# Designing a nanobody against a bacterial PEGA domain-containing protein

Target sequence: MSGSYLSTSNPYFNDRYSFNTTISNLNSNYLPYGYGNGSITVWTNCGTDGNIKVYLNGTYIGKLTKYFINGIPNCGELGTLSVNKPEGIYKIEAKGNEYSWSGNIKISRDRCLIQGLQK

Starting nanobody, numbered sequentially: QVQLQESGGGLVQAGGSLRLSCAASERTSRISLVGWFRQGPGKEREFAAAIILKSGKTYYADSVKGRFTISRDNDKNTVYLQMNSLKPDDTAVYYCAADIIDDDDAVRNPDFYDYWGQGTQVTVSS

A model of the two together, with the target as the first chain:
Amino acid sequence: MSGSYLSTSNPYFNDRYSFNTTISNLNSNYLPYGYGNGSITVWTNCGTDGNIKVYLNGTYIGKLTKYFINGIPNCGELGTLSVNKPEGIYKIEAKGNEYSWSGNIKISRDRCLIQGLQK
Amino acid sequence: QVQLQESGGGLVQAGGSLRLSCAASERTSRISLVGWFRQGPGKEREFAAAIILKSGKTYYADSVKGRFTISRDNDKNTVYLQMNSLKPDDTAVYYCAADIIDDDDAVRNPDFYDYWGQGTQVTVSS
Repeated sequence: MSGSYLSTSNPYFNDRYSFNTTISNLNSNYLPYGYGNGSITVWTNCGTDGNIKVYLNGTYIGKLTKYFINGIPNCGELGTLSVNKPEGIYKIEAKGNEYSWSGNIKISRDRCLIQGLQK
Repeated sequence: QVQLQESGGGLVQAGGSLRLSCAASERTSRISLVGWFRQGPGKEREFAAAIILKSGKTYYADSVKGRFTISRDNDKNTVYLQMNSLKPDDTAVYYCAADIIDDDDAVRNPDFYDYWGQGTQVTVSS
């Protein structure tokens, strides 16, 4: 079987809100001098807490201004927050108007982590 | 929801001063961060100054440090930008921006701010 298609768990999940974690293969043929880069696509089902600001290792990486209620979006889909990062363990934090999310995630070389922030 | 209105722009000679004001539309606003950004002719929008309302901590772009002062009036829910020793290069549309989340490292990033005014023109002559 070529490549990993899916993972539904994140061992670094914390107790505030559930994370949905799915891993998909990236086409790595054009990853440049990335030295083992992967990606993360962050999404939310929460449409009632304003824009959600997202942080990796304490650094603001962007915000979510759209939400999804009819399934998990694909890597890089419009309305998600998608970034490339070196493989490794990251602390993810996210802040809406009243809700927050936090946990640890693993970005894996040549894979896309699809990380949900669910209410 | 939150609406911001700038005022105080205008024409001034080099070396002069202006004070810009940014008023929020709602007295019970949960605004915790206010910033000023500016966009000169043919340039991208750039950071000028910011204040975290709870702590009073302020931030300035290097290009305005020592000349501009950001401050607040708690009673009027208003933030001011005092602009002294103005130069022709300060000519720009000045935008007030705000957010209900503060973050010391993100204050200079315009993408971080969710609320924006429509801008006020500042023109510094000669």

All structures and binding effects here are inferred by computation, not observed in experiments.

## CDR3 and the target's lysines

Q: The first design puts leucine in place of the nanobody's Ala106, glutamate in place of Asp111, valine in place of Phe112 and serine in place of Asp114. The originals contact target Asn51, Lys53, Tyr60 and Lys63. What happens?

A: It is predicted to bind far worse than the start, which remains the parent sequence. No reliable bound structure emerges, and no single change can be blamed.

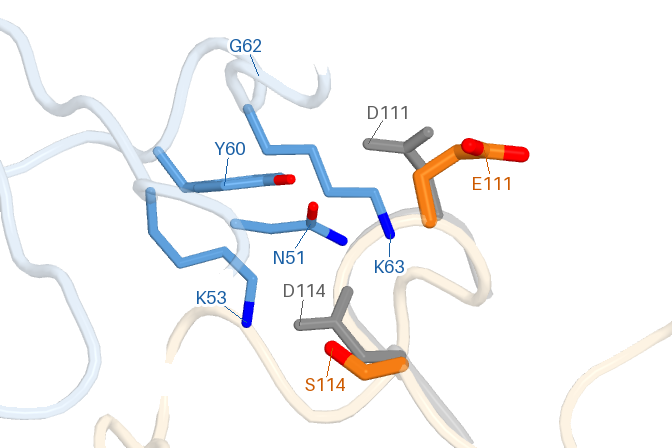
Serine in place of Asp114 and glutamate in place of Asp111, overlaid on the parent pose (old side chains gray, new orange), near target Asn51, Lys53, Tyr60 and Lys63 (blue). In every panel, a dashed line is a polar contact in that particular model; the discussion ignores those that don't recur across predictions.

Q: Binder Ile100 and Ile101 rest against target Asn97 and Lys95. What about leucine in place of both and of Asp114, with glycine in place of Asn109, which grazes target Tyr60?

A: A much weaker binder is expected. Its placement is uncertain, but leucine cannot reproduce Asp114's salt bridges to target Lys53 and Lys63, which may contribute.

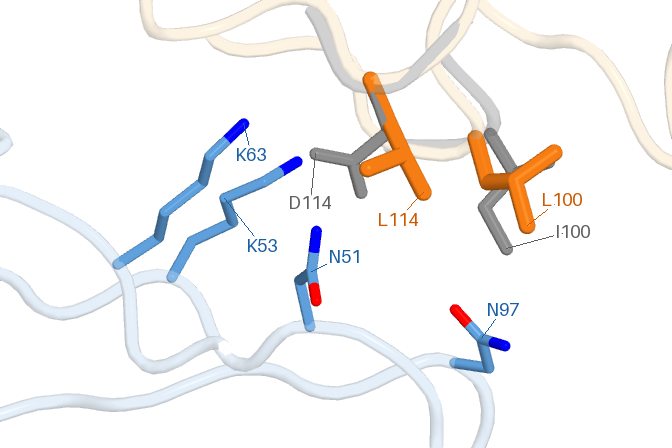
Leucine in place of Asp114 and Ile100, overlaid near target Lys53, Lys63 and Asn97.

Q: Binder Phe112 lies against target Lys53 and Tyr60, with a backbone hydrogen bond to that lysine. What does asparagine in its place do?

A: With this change alone, the nanobody is predicted to bind far worse and has no dependable pose. A small amide probably cannot cover the lysine's hydrocarbon stem and the tyrosine ring as phenylalanine does.

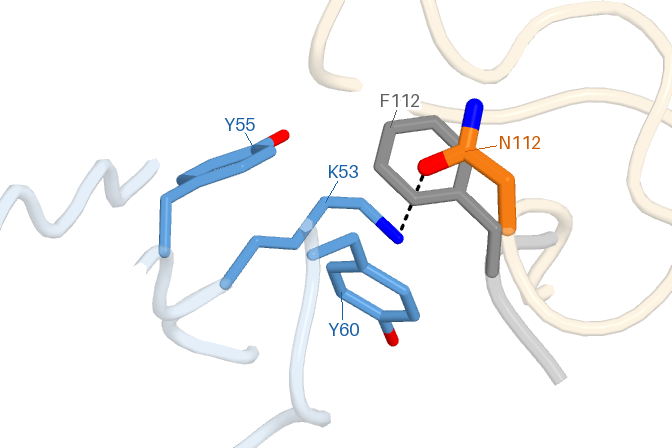
Asparagine in place of Phe112, near target Lys53, Tyr55 and Tyr60.

Q: What about tryptophan in place of Phe112, with arginine for Asp99, valine for Ile101 and leucine for Asp103? Those three contact target Lys53, Lys95 and Tyr55, respectively.

A: This is expected to be a far weaker binder. Its contacts are unresolved, though arginine might repel the lysine that Asp99 pairs with.

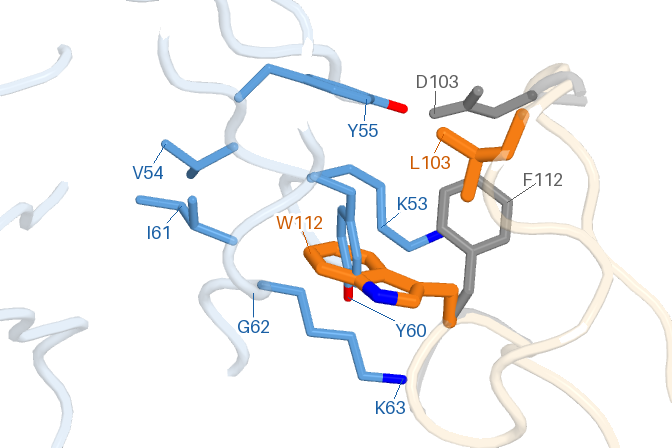
Tryptophan in place of Phe112 and leucine in place of Asp103, overlaid near target Lys53, Tyr55 and Tyr60.

Q: Along the same target surface, suppose tryptophan in place of Phe112 comes with histidine for Asp99 and glutamate for both Asp103 and Asp114?

A: Predicted binding is far worse, without a credible complex. Both glutamates preserve charge, so side-chain fit or the loss of Asp99 may be responsible.

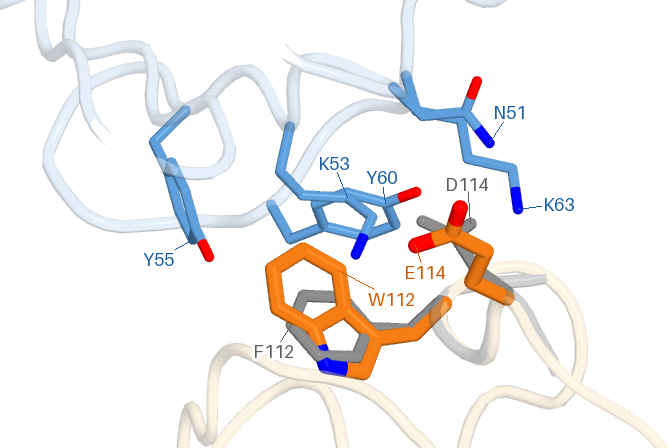
Tryptophan in place of Phe112 and glutamate in place of Asp114, overlaid near target Lys53, Tyr60 and Lys63.

Q: Binder Tyr113 only brushes target Lys63. What if arginine in its place accompanies glycine for Asp99, valine for Ile100 and glutamine for Asp114?

A: The design is predicted to bind much worse and cannot be placed reliably. Removing two acids that pair with target Lys53 is a plausible cause.

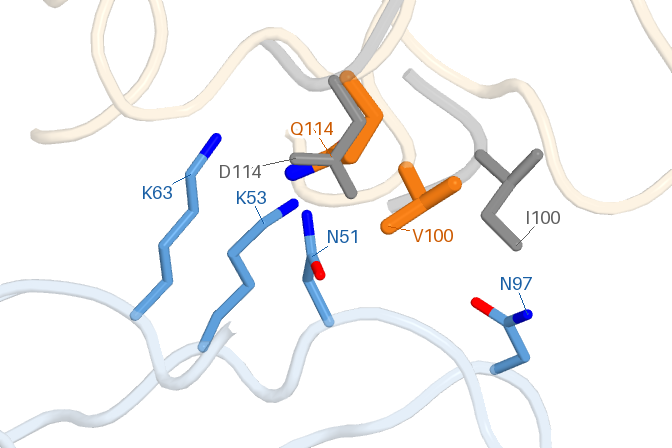
Glutamine in place of Asp114 and valine in place of Ile100, overlaid near target Lys53, Lys63 and Asn97.

Q: What follows from glutamine in place of Phe112 and threonine in place of Asp114, two partners of target Lys53?

A: A far weaker binder is expected, with no clear pose. Lost ring packing and lost charge may both matter. The start is still the parent sequence.

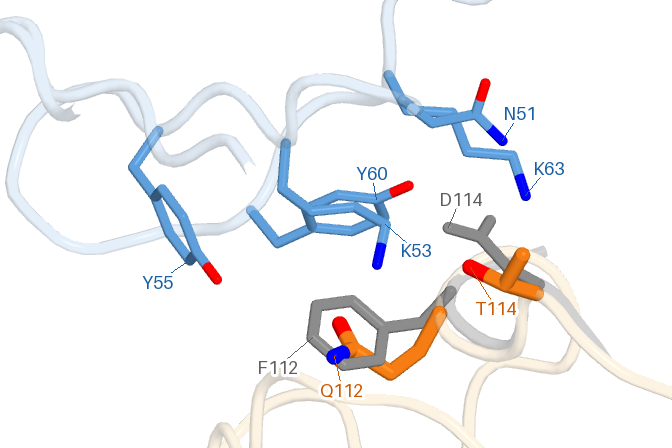
Glutamine in place of Phe112 and threonine in place of Asp114, overlaid near target Lys53, Tyr60 and Lys63.

## Around target Tyr60 and Asn97

Q: Binder Ala106 sits against target Tyr60. How does glutamine in its place fare?

A: The design is predicted to bind better and becomes the parent sequence. Glutamine still meets that ring, perhaps offering more surface. The contacts do not explain the gain, since Asp103 stops packing against target Tyr55 and Asp111 loses its hydrogen bond to target Tyr60.

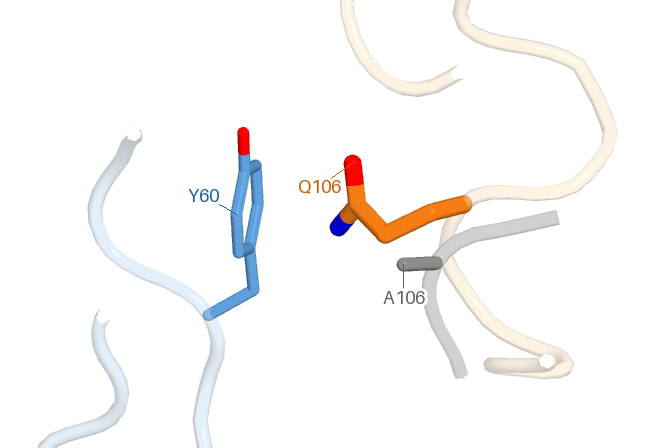
Glutamine in place of Ala106, beside target Tyr60.

Q: What about tyrosine in place of Ile100, which touches target Asn97, and glycine in place of CDR1's Ser32, which has no lasting contact?

A: This is expected to be a stronger binder, and both changes carry forward. Tyr100 keeps the contact, while Gly32 gains none. Binder Tyr115 now hydrogen-bonds to target Asn97, and Asp103 regains its packing. The new ring may help seat the loop, though either change could be responsible.

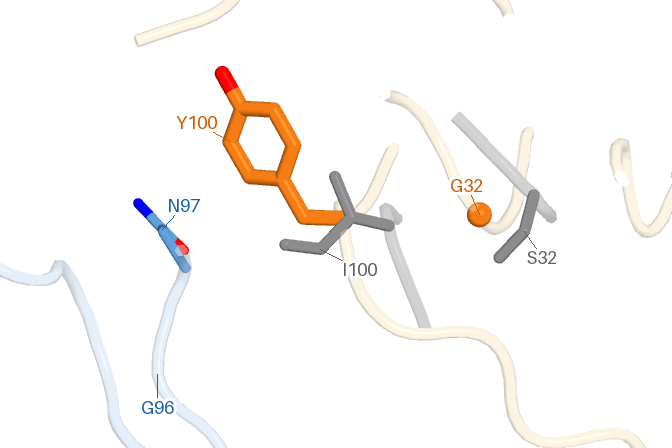
Tyrosine in place of Ile100 and glycine in place of Ser32, with target Gly96 and Asn97.

Q: Binder Ile101 now touches target Lys53 and Lys95, and Asp111 has a backbone hydrogen bond to target Lys63. What about threonine in place of Ile101 and glutamate in place of Asp111, plus glutamine for Leu33 and phenylalanine for Tyr113, neither in steady contact?

A: Predicted to bind better, this becomes the parent sequence. Thr101 retains only target Lys95. Glu111 keeps the backbone bond, lies along target Lys63 and hydrogen-bonds to target Tyr60, while Gln33 and Phe113 find no steady partner. Glutamate's reach may help, but its contribution is not isolated.

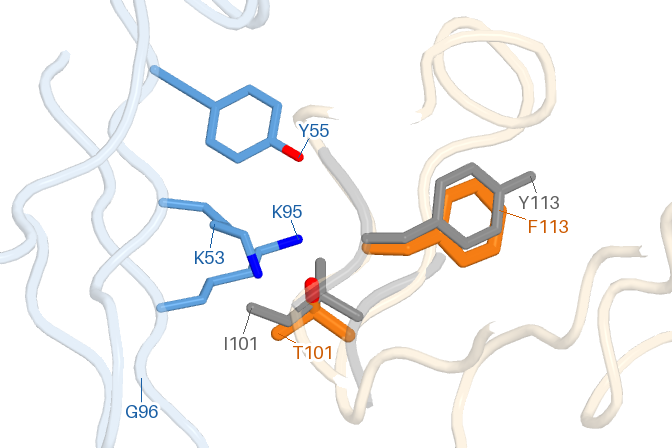
Threonine in place of Ile101 and phenylalanine in place of Tyr113, with target Lys53, Tyr55 and Lys95.

Q: What comes of isoleucine in place of Gln106 and tyrosine in place of Glu111, both neighbours of target Tyr60?

A: The nanobody is predicted to bind far worse, with no trustworthy pose. Branching and bulk may crowd this patch, or the lost negative charge may matter.

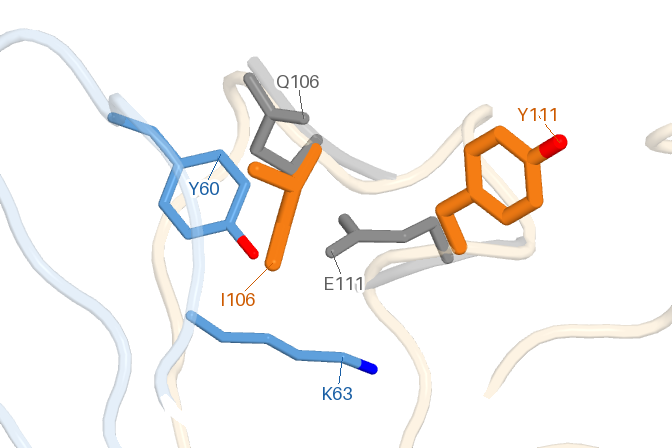
Tyrosine in place of Glu111 and isoleucine in place of Gln106, overlaid near target Tyr60 and Lys63.

Q: What about methionine in place of Phe112, with serine for Thr101, glutamate for Asp102 and arginine for Tyr115? Those three meet target Lys95, Tyr55 (faintly) and Asn97.

A: A much weaker binder is expected, its position uncertain. Losing two aromatic rings and adding positive charge near a lysine-rich surface could both hurt.

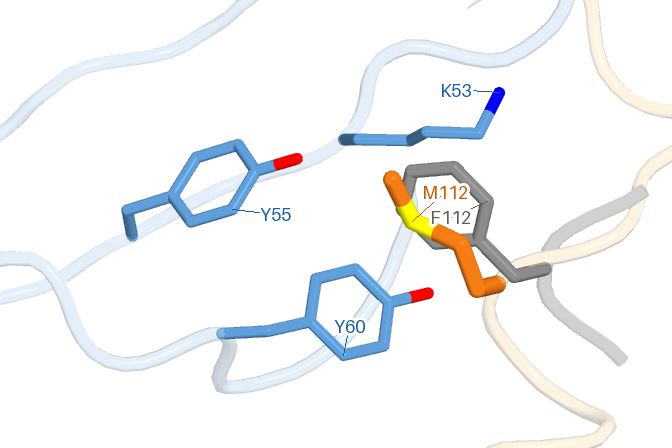
Methionine in place of Phe112, near target Lys53, Tyr55 and Tyr60.

Q: Binder Tyr100, Thr101 and Glu111 together touch target Asn97, Lys95, Tyr60 and Lys63. What if leucine, isoleucine and alanine take their respective places, with tyrosine in place of Phe113?

A: This design is predicted to bind far worse. Leu100 and Ile101 still pack against the target and Tyr113 skims it, but Ala111 keeps only the backbone bond. These modest differences do not fully explain so large a drop.

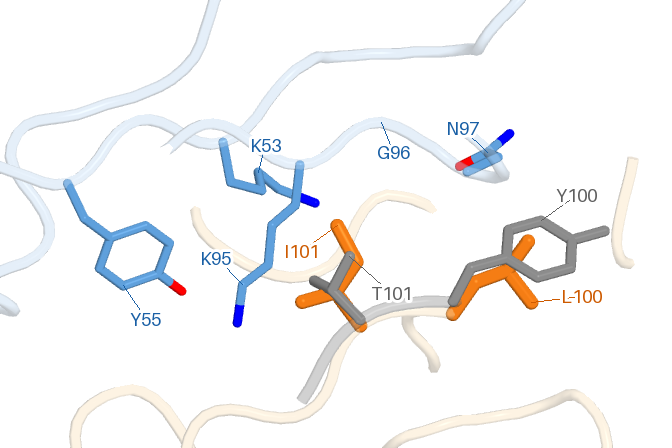
Isoleucine in place of Thr101 and leucine in place of Tyr100, near target Lys53, Lys95 and Asn97.

Q: And aspartate in place of Glu111, against target Tyr60 and Lys63, with lysine in place of Arg108, which lacks a steady partner?

A: Predicted binding is about the same, so the parent sequence stays. Asp111 keeps only the backbone bond, as alanine does, suggesting that charge may count for more than glutamate's extra contacts.

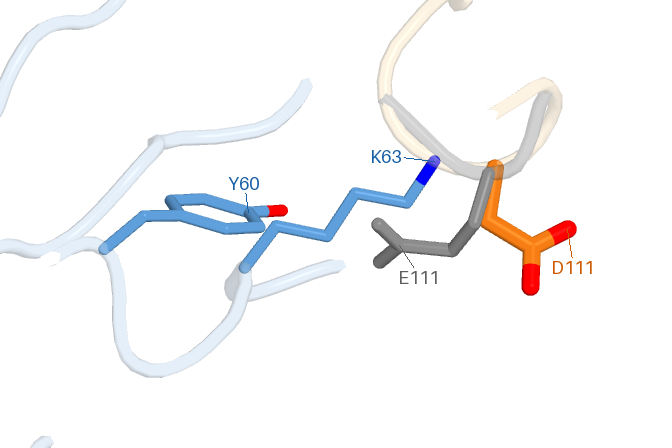
Aspartate in place of Glu111, near target Tyr60 and Lys63.

Q: What does histidine in place of Tyr100, against target Asn97, do alone?

A: It is expected to make a weaker binder. Histidine still touches that asparagine, but binder Tyr115 loses its hydrogen bond there. The larger tyrosine ring may support this arrangement better.

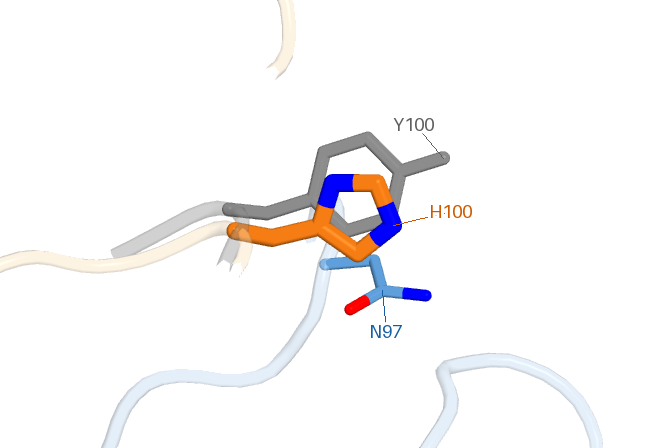
Histidine in place of Tyr100, beside target Asn97.

## From target Asn51 to Glu98

Q: Binder Asp114 hydrogen-bonds to target Asn51 and bridges target Lys53 and Lys63. What happens with asparagine in its place?

A: The design is predicted to bind far worse, and no convincing complex forms. Asparagine is nearly the same shape but neutral, so the charge is probably what matters.

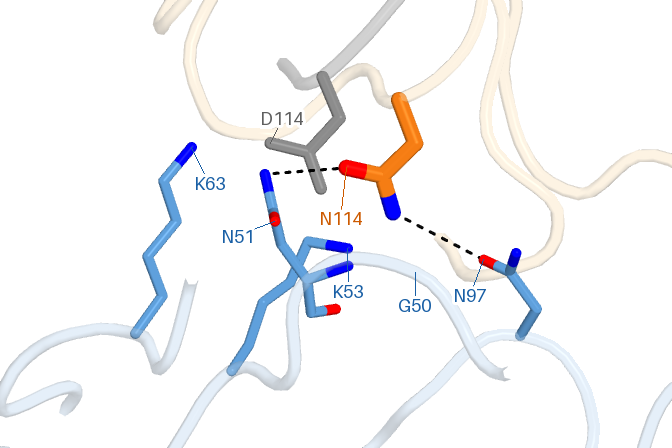
Asparagine in place of Asp114, near target Asn51, Lys53 and Lys63.

Q: What about tyrosine in place of Asp114, tryptophan for Phe112, leucine for Gln106 and asparagine for Tyr100, whose target partners include Lys53, Tyr60 and Asn97?

A: A far weaker binder is expected, with unresolved contacts. Losing Asp114's charge could suffice, so the other changes cannot be judged separately.

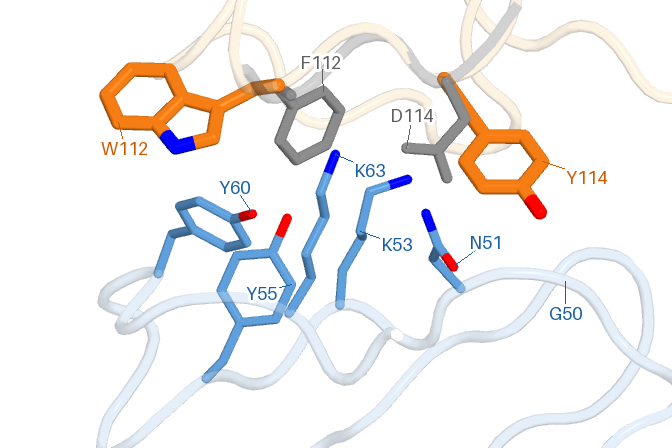
Tyrosine in place of Asp114 and tryptophan in place of Phe112, overlaid near target Lys53, Tyr60 and Lys63.

Q: Binder Arg30 forms a salt bridge with target Glu98, and Tyr115 hydrogen-bonds to target Asn97. What about valine in place of Arg30 and histidine in place of Tyr115?

A: This is predicted to bind worse and is not kept. Neither new residue holds a steady contact, and either loss may contribute.

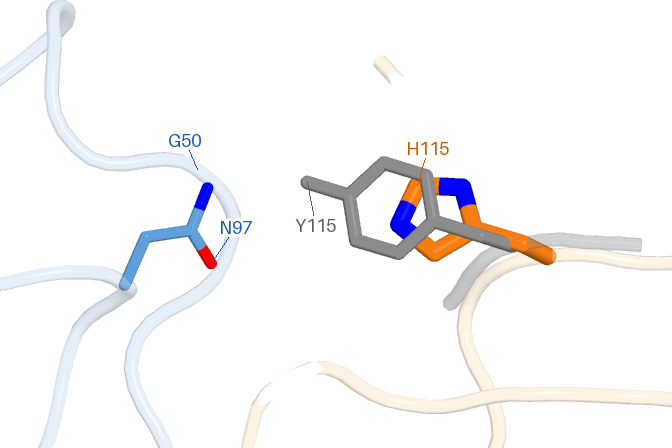
Histidine in place of Tyr115, near target Gly50 and Asn97.

## The whole interface

The best design combines Gly32, Gln33, Tyr100, Thr101, Gln106, Glu111 and Phe113. It is predicted to bind far better than the start, with a confidently modelled interface.

Final sequence: QVQLQESGGGLVQAGGSLRLSCAASERTSRIGQVGWFRQGPGKEREFAAAIILKSGKTYYADSVKGRFTISRDNDKNTVYLQMNSLKPDDTAVYYCAADYTDDDDQVRNPEFFDYWGQGTQVTVSS

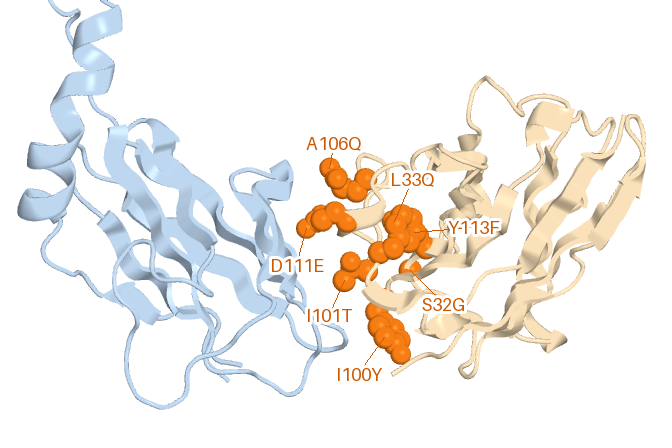
The final complex, target pale blue and nanobody pale orange, with side chains that differ from the start as orange spheres.

The predictions favor an acidic CDR3 facing the target's lysines. The clearest needs are binder Asp114, pairing with target Lys53 and Lys63, and binder Phe112, whose ring covers target Lys53 and Tyr60. Single changes also favor glutamine over alanine at binder position 106 and tyrosine over histidine at 100. Combined changes suggest, less firmly, keeping the binder's acids at 99, 103 and 111, along with Arg30 and Tyr115.

Above all, the predictions argue against neutralizing Asp114 or making Phe112 small and polar. Even glutamate at 114 and tryptophan or methionine at 112, though never tried alone, appear only in designs predicted to bind far worse.